A phenylalanine exposed on a loop is the most distinctive residue of this site on DNA polymerase III subunit chi from a Xanthomonadales bacterium. Around it lie a proline, a helical tryptophan and several acidic side chains. The binder was a nanobody, numbered here sequentially along its chain. Every structure and binding effect described below came from computation, and none from measurement.

The target sequence: MQVRFYQPETRFADDPQACLLGLVSQCYERGERVAWLVDDSATAALVDRRLWETPADSFIPHQIAGQDDDQACPVLILPSPHAPGARPVVINQRSAAVTTAAERVLELIPGDPSGQQQARQRWRAYQASGIKPELVRL

The starting nanobody, which had no reliable modelled placement on the target: QVQLVEYGGGSVQAGGYLRLSCVASGSITKIYAMGWYRQAPGKERELVASITSDGTANYADSVKGRFTISRDNAKNTVYLQMNSLKPEDTAVYYCAAIIRSEGLSKYWGQGTQVTVSS

In silico complex, binder last:
Amino acid sequence: MQVRFYQPETRFADDPQACLLGLVSQCYERGERVAWLVDDSATAALVDRRLWETPADSFIPHQIAGQDDDQACPVLILPSPHAPGARPVVINQRSAAVTTAAERVLELIPGDPSGQQQARQRWRAYQASGIKPELVRL
Amino acid sequence: QVQLVEYGGGSVQAGGYLRLSCVASGSITKIYAMGWYRQAPGKERELVASITSDGTANYADSVKGRFTISRDNAKNTVYLQMNSLKPEDTAVYYCAAIIRSEGLSKYWGQGTQVTVSS
């Protein structure tokens, strides 16, 4: 399992989530199925709305988990406690580290001190599991 | 196989109104979402409005309160009512849809020109 922590550069300072939205668009273009993990339904609704808007012509097929045809969607938004299933790409916006089998885990380092501390805790959890996380600056 | 055709584009003076429609036809199992994007000369294509199968609508901030998206599921049609039009609304308007036929895909119409003169 490859784990990458993305640190947004100045161009994403006002909108760090745009970094993840760009990565999801690239995954969709490559035909990679995505599980987008979030902690709650409010965050799921925000991600759902952003996927309509960004990138500019994205209109990527996506939905929030809990529908009969969840498996048909290339991008599935999963509020806790939904599991990512067998999707190869996992975007983690939950407080806990990903423990399921995935090929790639994409993590975002948020701009606020509390979120940065939580990201450090997830990094340490991956290391304790024998995974060497990677830092990627965008 | 699946086709989207836009109707209702044209020229109007500022403060006027237009109503766009987009009809989806072909082998359609389910329409997950329909929407409108627009592209002005020299700019990137941007979302105008979208509507999901459950009727939830989303709007760009620049059109909120002026534009209304609606749909007729029996006709596989989405509408965009555009009121209080401004010269800044001048663009090619594209219909988009997320449709399951044999697989789940995004579809685009050919676009319809909207021109708002001052």

In the first round, valine in place of Ile98 and arginine in place of Lys106, both in CDR3, ranked far higher than the start. A defined complex emerged. Val98 lay against the target's Trp52, Phe59 and Pro61, while Arg106 rested on Tyr28, Phe59 and Pro61 and formed a salt bridge with Glu29. Arginine's flat, charged tip can lie along rings while pairing with a carboxylate, which may explain its fit, although the two mutations shared the credit. This became the working design.

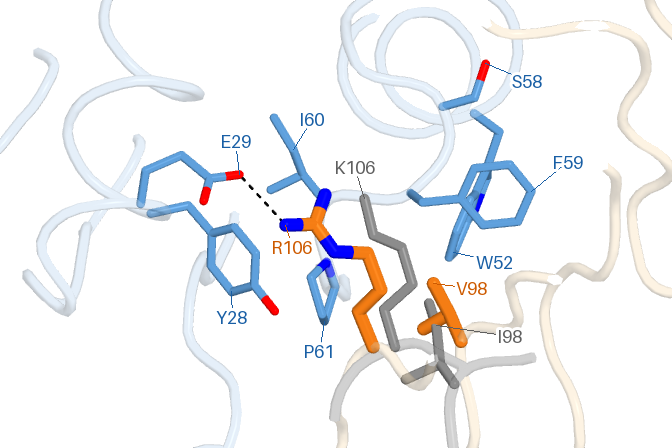
Arginine for Lys106 and valine for Ile98 near the target's Tyr28, Glu29, Trp52, Phe59 and Pro61, with old side chains gray, new ones orange and target residues blue. Dashes in these pictures mark polar contacts in a single prediction; the text counts only contacts that most of the models share.

Valine in place of Tyr32, serine in place of Gly35 and glutamine in place of Arg106 were predicted to impair binding severely. The nanobody no longer settled reliably on the target. The two CDR1 residues had only grazed the target's Gln67 and Phe59, so suspicion fell mainly on glutamine, which is shorter than arginine and has no charge to offer Glu29.

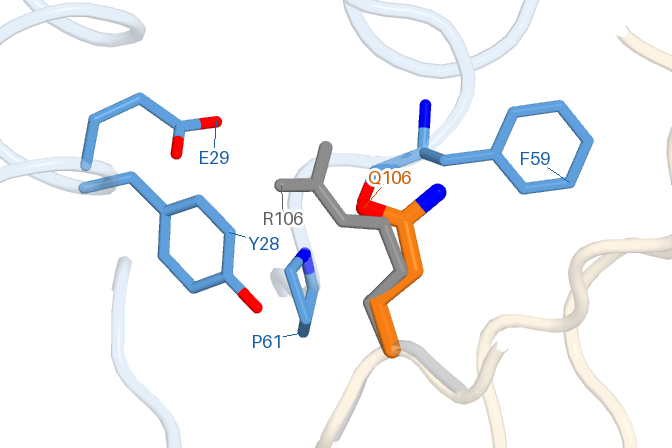
Glutamine for Arg106, overlaid on the earlier pose, with the target's Tyr28, Glu29, Phe59 and Pro61.

The third round, with tyrosine in place of Ala33, aspartate in place of Ala96 and valine in place of Ser105, ranked far lower and gave no dependable complex. Both alanines had touched the target's Phe59, and Ala33 also met Trp52, whereas Ser105 merely brushed Pro61. Tyrosine may have been too bulky, and aspartate would have put a charge against a nonpolar ring.

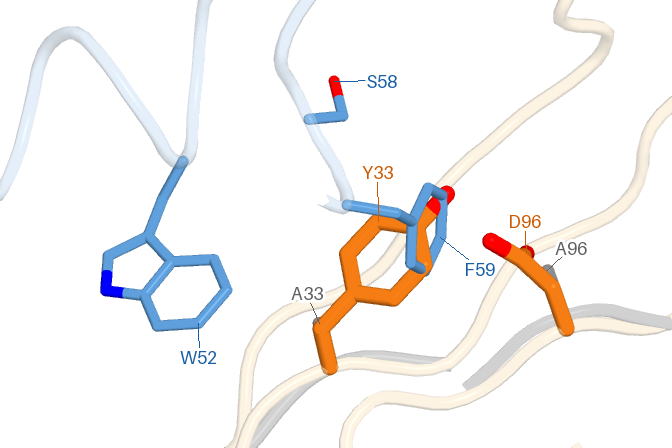
Tyrosine for Ala33 and aspartate for Ala96, overlaid on the earlier pose, with the target's Trp52 and Phe59.

Isoleucine in place of Ala33, together with asparagine in place of Gly103, was predicted to improve binding. Ile33 kept alanine's partners, the target's Trp52 and Phe59, and plausibly filled the space beside them more completely. Asn103 gained only a glancing contact with Ala72, and the binder's Thr52 stopped packing against Trp52. Both mutations were carried forward.

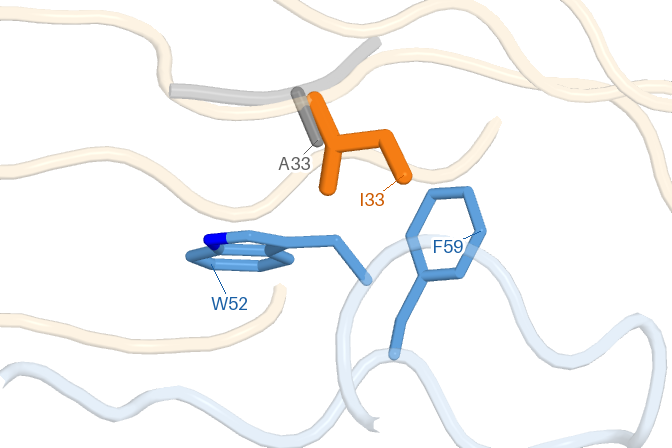
Isoleucine for Ala33, with the target's Trp52 and Phe59.

With glycine in place of Asn103 and lysine in place of Ser105, the design ranked higher and replaced the working design. Neither residue did much directly: Gly103 skimmed the target's Asp69, and Lys105 skimmed Pro61. Elsewhere, the binder's Asn58 gained a hydrogen bond to the backbone of Glu53 and Arg100 gained one to Gln67, while the backbone of Arg106 lost its bond to Tyr28. The benefit may have come from this resettling, or from added positive charge near an acidic surface.

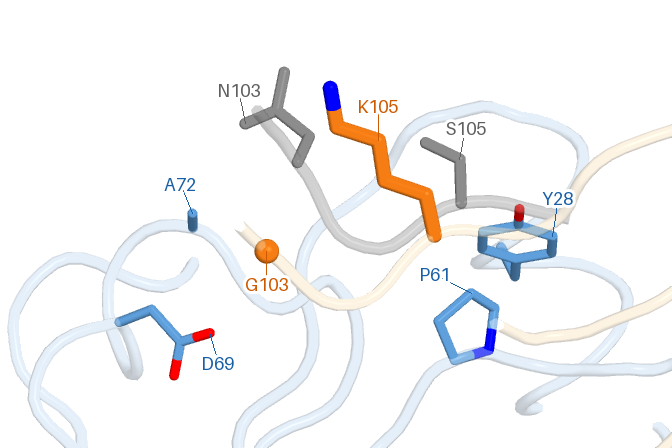
Lysine for Ser105 and glycine for Asn103, with the target's Tyr28, Pro61, Asp69 and Ala72.

The sixth round put threonine in place of Ala57 and isoleucine in place of Leu104, and ranked lower. Position 57, in CDR2, made no lasting contact either way. Leu104 had lain on the target's Pro61 and His62, but Ile104 moved to Ala72 and Cys73. The binder's Arg100 lost its hydrogen bonds to Gln63 and Gln67, a loss that new bonds from Tyr32 to Asp69 and from the Arg106 backbone to Tyr28 apparently did not repay. The pair was set aside.

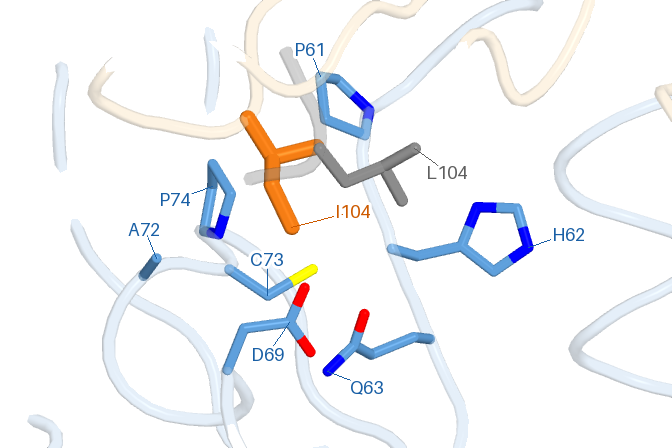
Isoleucine for Leu104, with the target's Pro61, His62, Ala72 and Cys73.

Isoleucine in place of Ser50, asparagine in place of Arg100 and methionine in place of Arg106 ranked far lower, leaving the nanobody without a credible placement. Arg100 had bonded to the target's Gln63 and Gln67 and paired with Asp69, so this round removed the partners of both Asp69 and Glu29. It also enlarged a small CDR2 residue lying directly against Phe59. Any of the three could have been responsible.

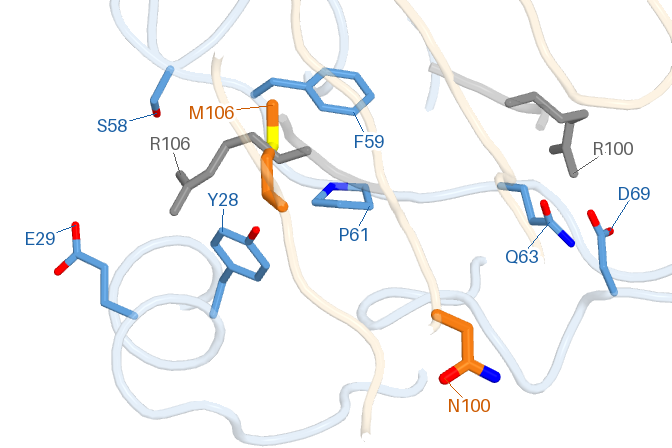
Methionine for Arg106 and asparagine for Arg100, with the target's Tyr28, Glu29, Phe59, Gln63 and Asp69.

A steep fall in rank followed serine in place of Gly35 and tyrosine in place of Arg106. No trustworthy complex formed. Tyrosine could in principle pack against the target's Tyr28, Phe59 and Pro61, but it could not replace the salt bridge to Glu29. Serine also added bulk where glycine had just reached Phe59, so the cause remained ambiguous.

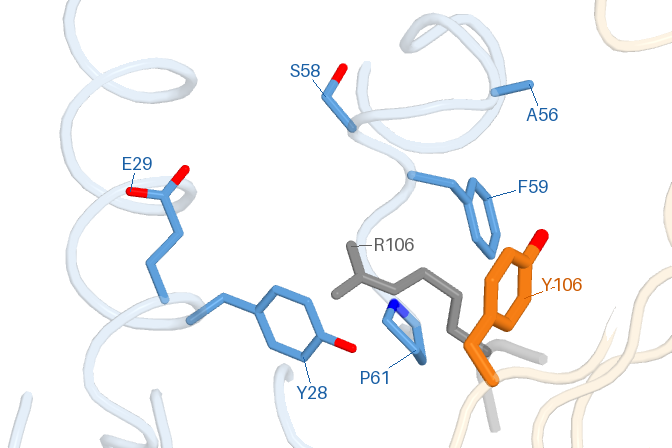
Tyrosine for Arg106, with the target's Tyr28, Glu29, Phe59 and Pro61.

Leucine in place of Met34 and tryptophan in place of Arg106 were predicted to impair binding greatly, and the model could not place the nanobody with confidence. Met34 had made only marginal contact with the target's Phe59, and leucine was a conservative substitute. The likelier cause was tryptophan, a large, neutral ring where a flexible, charged side chain had reached Glu29.

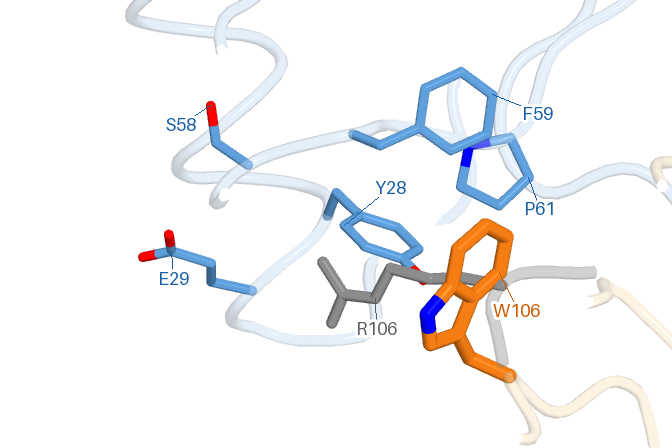
Tryptophan for Arg106, with the target's Tyr28, Glu29, Phe59 and Pro61.

The tenth round combined threonine in place of Ala57, arginine in place of Glu102 and isoleucine in place of Leu104, and it ranked higher. Ile104 gave up leucine's contact with the target's His62, kept Pro61 and added Trp52 and Cys73. Neither position 57 nor 102 touched the target steadily, before or after. Yet Arg102 was the only difference from the sixth round, so it accounted for the reversal in this setting. Contacts did not show how, although exchanging a negative charge for a positive one might have suited the acidic surroundings or reshaped CDR3. All three mutations entered the working design.

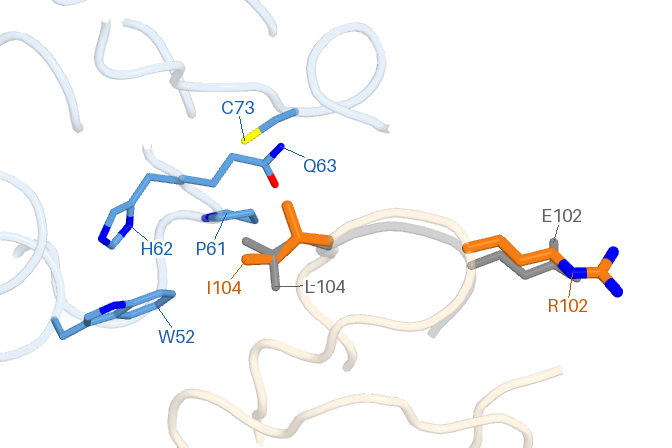
Isoleucine for Leu104 and arginine for Glu102, with the target's Trp52, Pro61, His62 and Cys73.

Isoleucine in place of Gly35 and methionine in place of Ser50 ranked far lower. The defined complex disappeared even though the binder's arginines were all retained. Both small residues had bordered the target's Phe59, and their larger replacements probably took up the room that its ring needed.

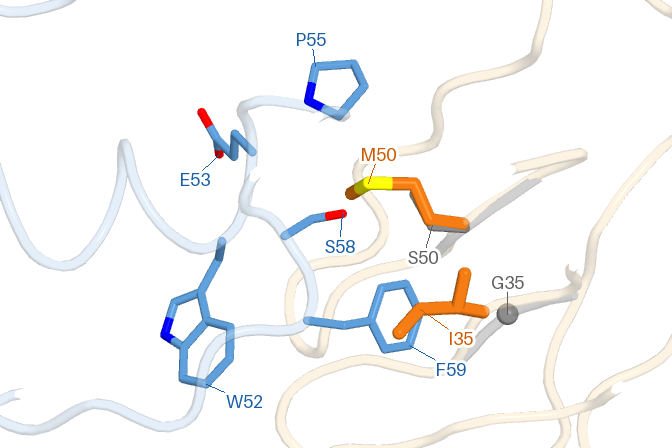
Methionine for Ser50 and isoleucine for Gly35, overlaid on the earlier pose, with the target's Trp52, Pro55 and Phe59.

Lysine in place of Ile33, isoleucine in place of Val98 and lysine in place of Arg106 were predicted to impair binding sharply. A complex still formed, with Ile98 keeping valine's partners and Lys33 hydrogen-bonding to the backbone of the target's Trp52 and Ser58. Lys106, however, held only Phe59 and Pro61, losing Tyr28 and the Glu29 salt bridge. The binder's Leu47 and Asn58 also slid from Pro55 toward Ala56. Positive charge alone seemed insufficient at 106, and a charge at 33 may have been costly beside two aromatic rings.

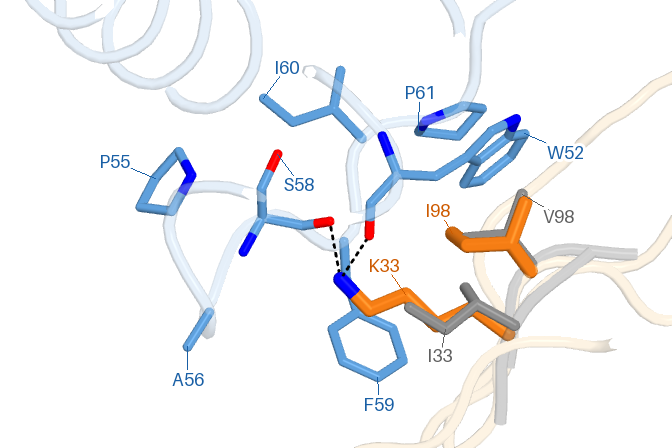
Lysine for Ile33 and isoleucine for Val98, with the target's Trp52, Ser58, Phe59 and Pro61.

The variant with glutamate in place of Ser50 and lysine in place of Gly103 ranked far lower and found no reliable position. Glutamate would have brought both bulk and charge to serine's contact with the target's Phe59. Lysine might have suited Asp69, which Gly103 had grazed, but any such benefit was not apparent.

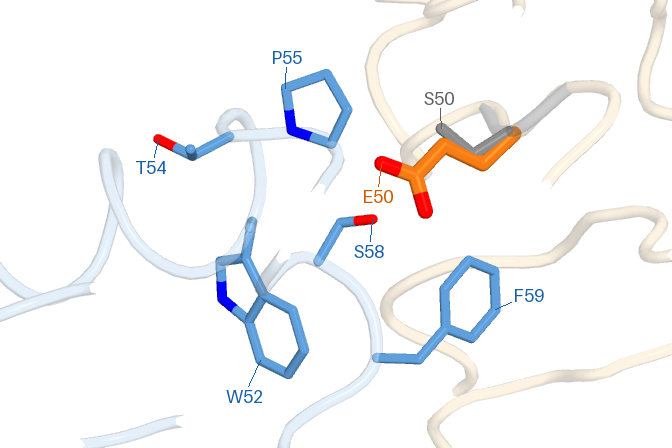
Glutamate for Ser50, overlaid on the earlier pose, with the target's Trp52, Pro55 and Phe59.

Phenylalanine in place of Met34 and isoleucine in place of Ala97 brought a large drop in rank. Both positions touched the target's Phe59 only faintly, before and after. Elsewhere, the binder's Ile33 lost Ser58, and Thr56 and Asn58 both lost Glu53, though Arg106 gained a hydrogen bond to the Ser58 backbone. Side chains at 34 and 97 usually point into a nanobody's core, so enlarging them may have displaced the binding loops.

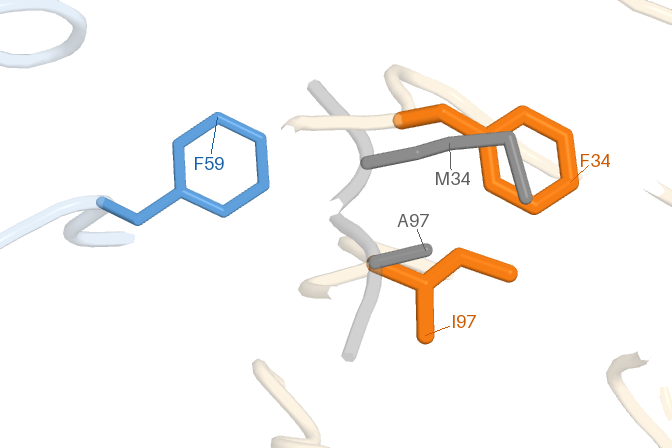
Phenylalanine for Met34 and isoleucine for Ala97, with the target's Phe59.

Phenylalanine in place of Tyr32 and isoleucine in place of Thr52 left the rank essentially unchanged. Phe32 lay on the target's Trp52 as tyrosine had, suggesting that the hydroxyl mattered little. Ile52 packed on Trp52 and Glu53, where threonine had only brushed Trp52. Meanwhile the binder's Ile104 lost Trp52, and Thr56 traded its contact with Glu53 for a hydrogen bond to Arg49. Gains and losses appeared to cancel, and the working design stood.

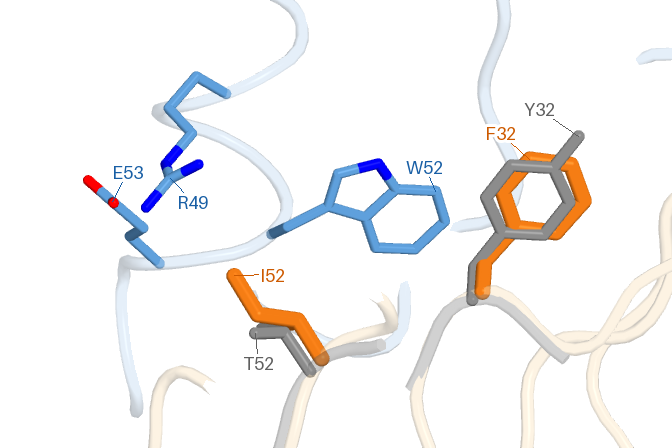
Isoleucine for Thr52 and phenylalanine for Tyr32, with the target's Arg49, Trp52 and Glu53.

Isoleucine in place of Val98 and valine in place of Arg106 ranked far lower, with no convincing complex. Isoleucine had been accommodated against the target's Trp52, Phe59 and Pro61 in the twelfth round. That pointed toward valine at 106, which was too short to span Tyr28, Phe59 and Pro61 and could not pair with Glu29.

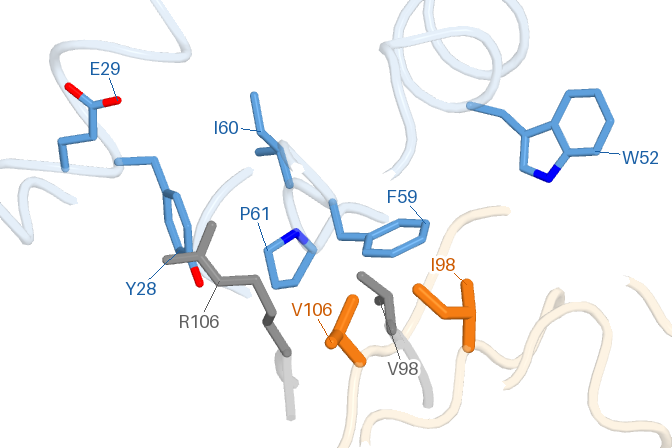
Valine for Arg106 and isoleucine for Val98, with the target's Tyr28, Glu29, Trp52, Phe59 and Pro61.

The best design overall came from the tenth round. It ranked far above the start and had a confidently predicted interface, carrying the mutations Ile33, Thr57, Val98, Arg102, Ile104, Lys105 and Arg106.

Its sequence: QVQLVEYGGGSVQAGGYLRLSCVASGSITKIYIMGWYRQAPGKERELVASITSDGTTNYADSVKGRFTISRDNAKNTVYLQMNSLKPEDTAVYYCAAVIRSRGIKRYWGQGTQVTVSS

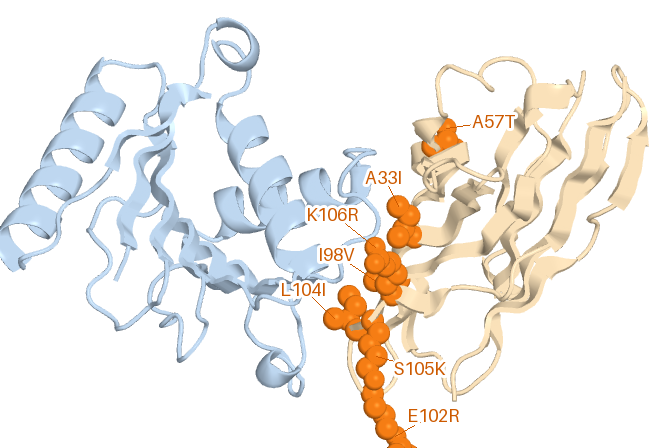
The whole final complex, with the target pale blue, the binder pale orange and side chains that differ from the start as orange spheres.

The predictions favored a binder that enclosed the target's Phe59 and covered the neighbouring Trp52 and Pro61. Medium-sized nonpolar side chains at binder positions 33, 98 and 104 served this patch, with an aromatic ring at 32 against Trp52 and the framework's Tyr37 and Leu47 against Phe59. Small residues at 35, 50 and 96 appeared to leave room for that ring.

Around this centre, the favored designs had Arg106 lying across Tyr28, Phe59 and Pro61 to reach Glu29, and Arg100 engaging Gln63 and Asp69. In CDR2, Thr56 and Asn58 held Glu53, and in CDR3 arginine was preferred to glutamate at 102 despite making no steady contact. The predictions argued against replacing Arg106, even with lysine, against crowding Phe59 or adding charge at 33, 50 or 96, and against enlarging 34 and 97 together. Because mutations always came in groups, these preferences were best supported where a pattern recurred, as it did at 35, 50 and 106.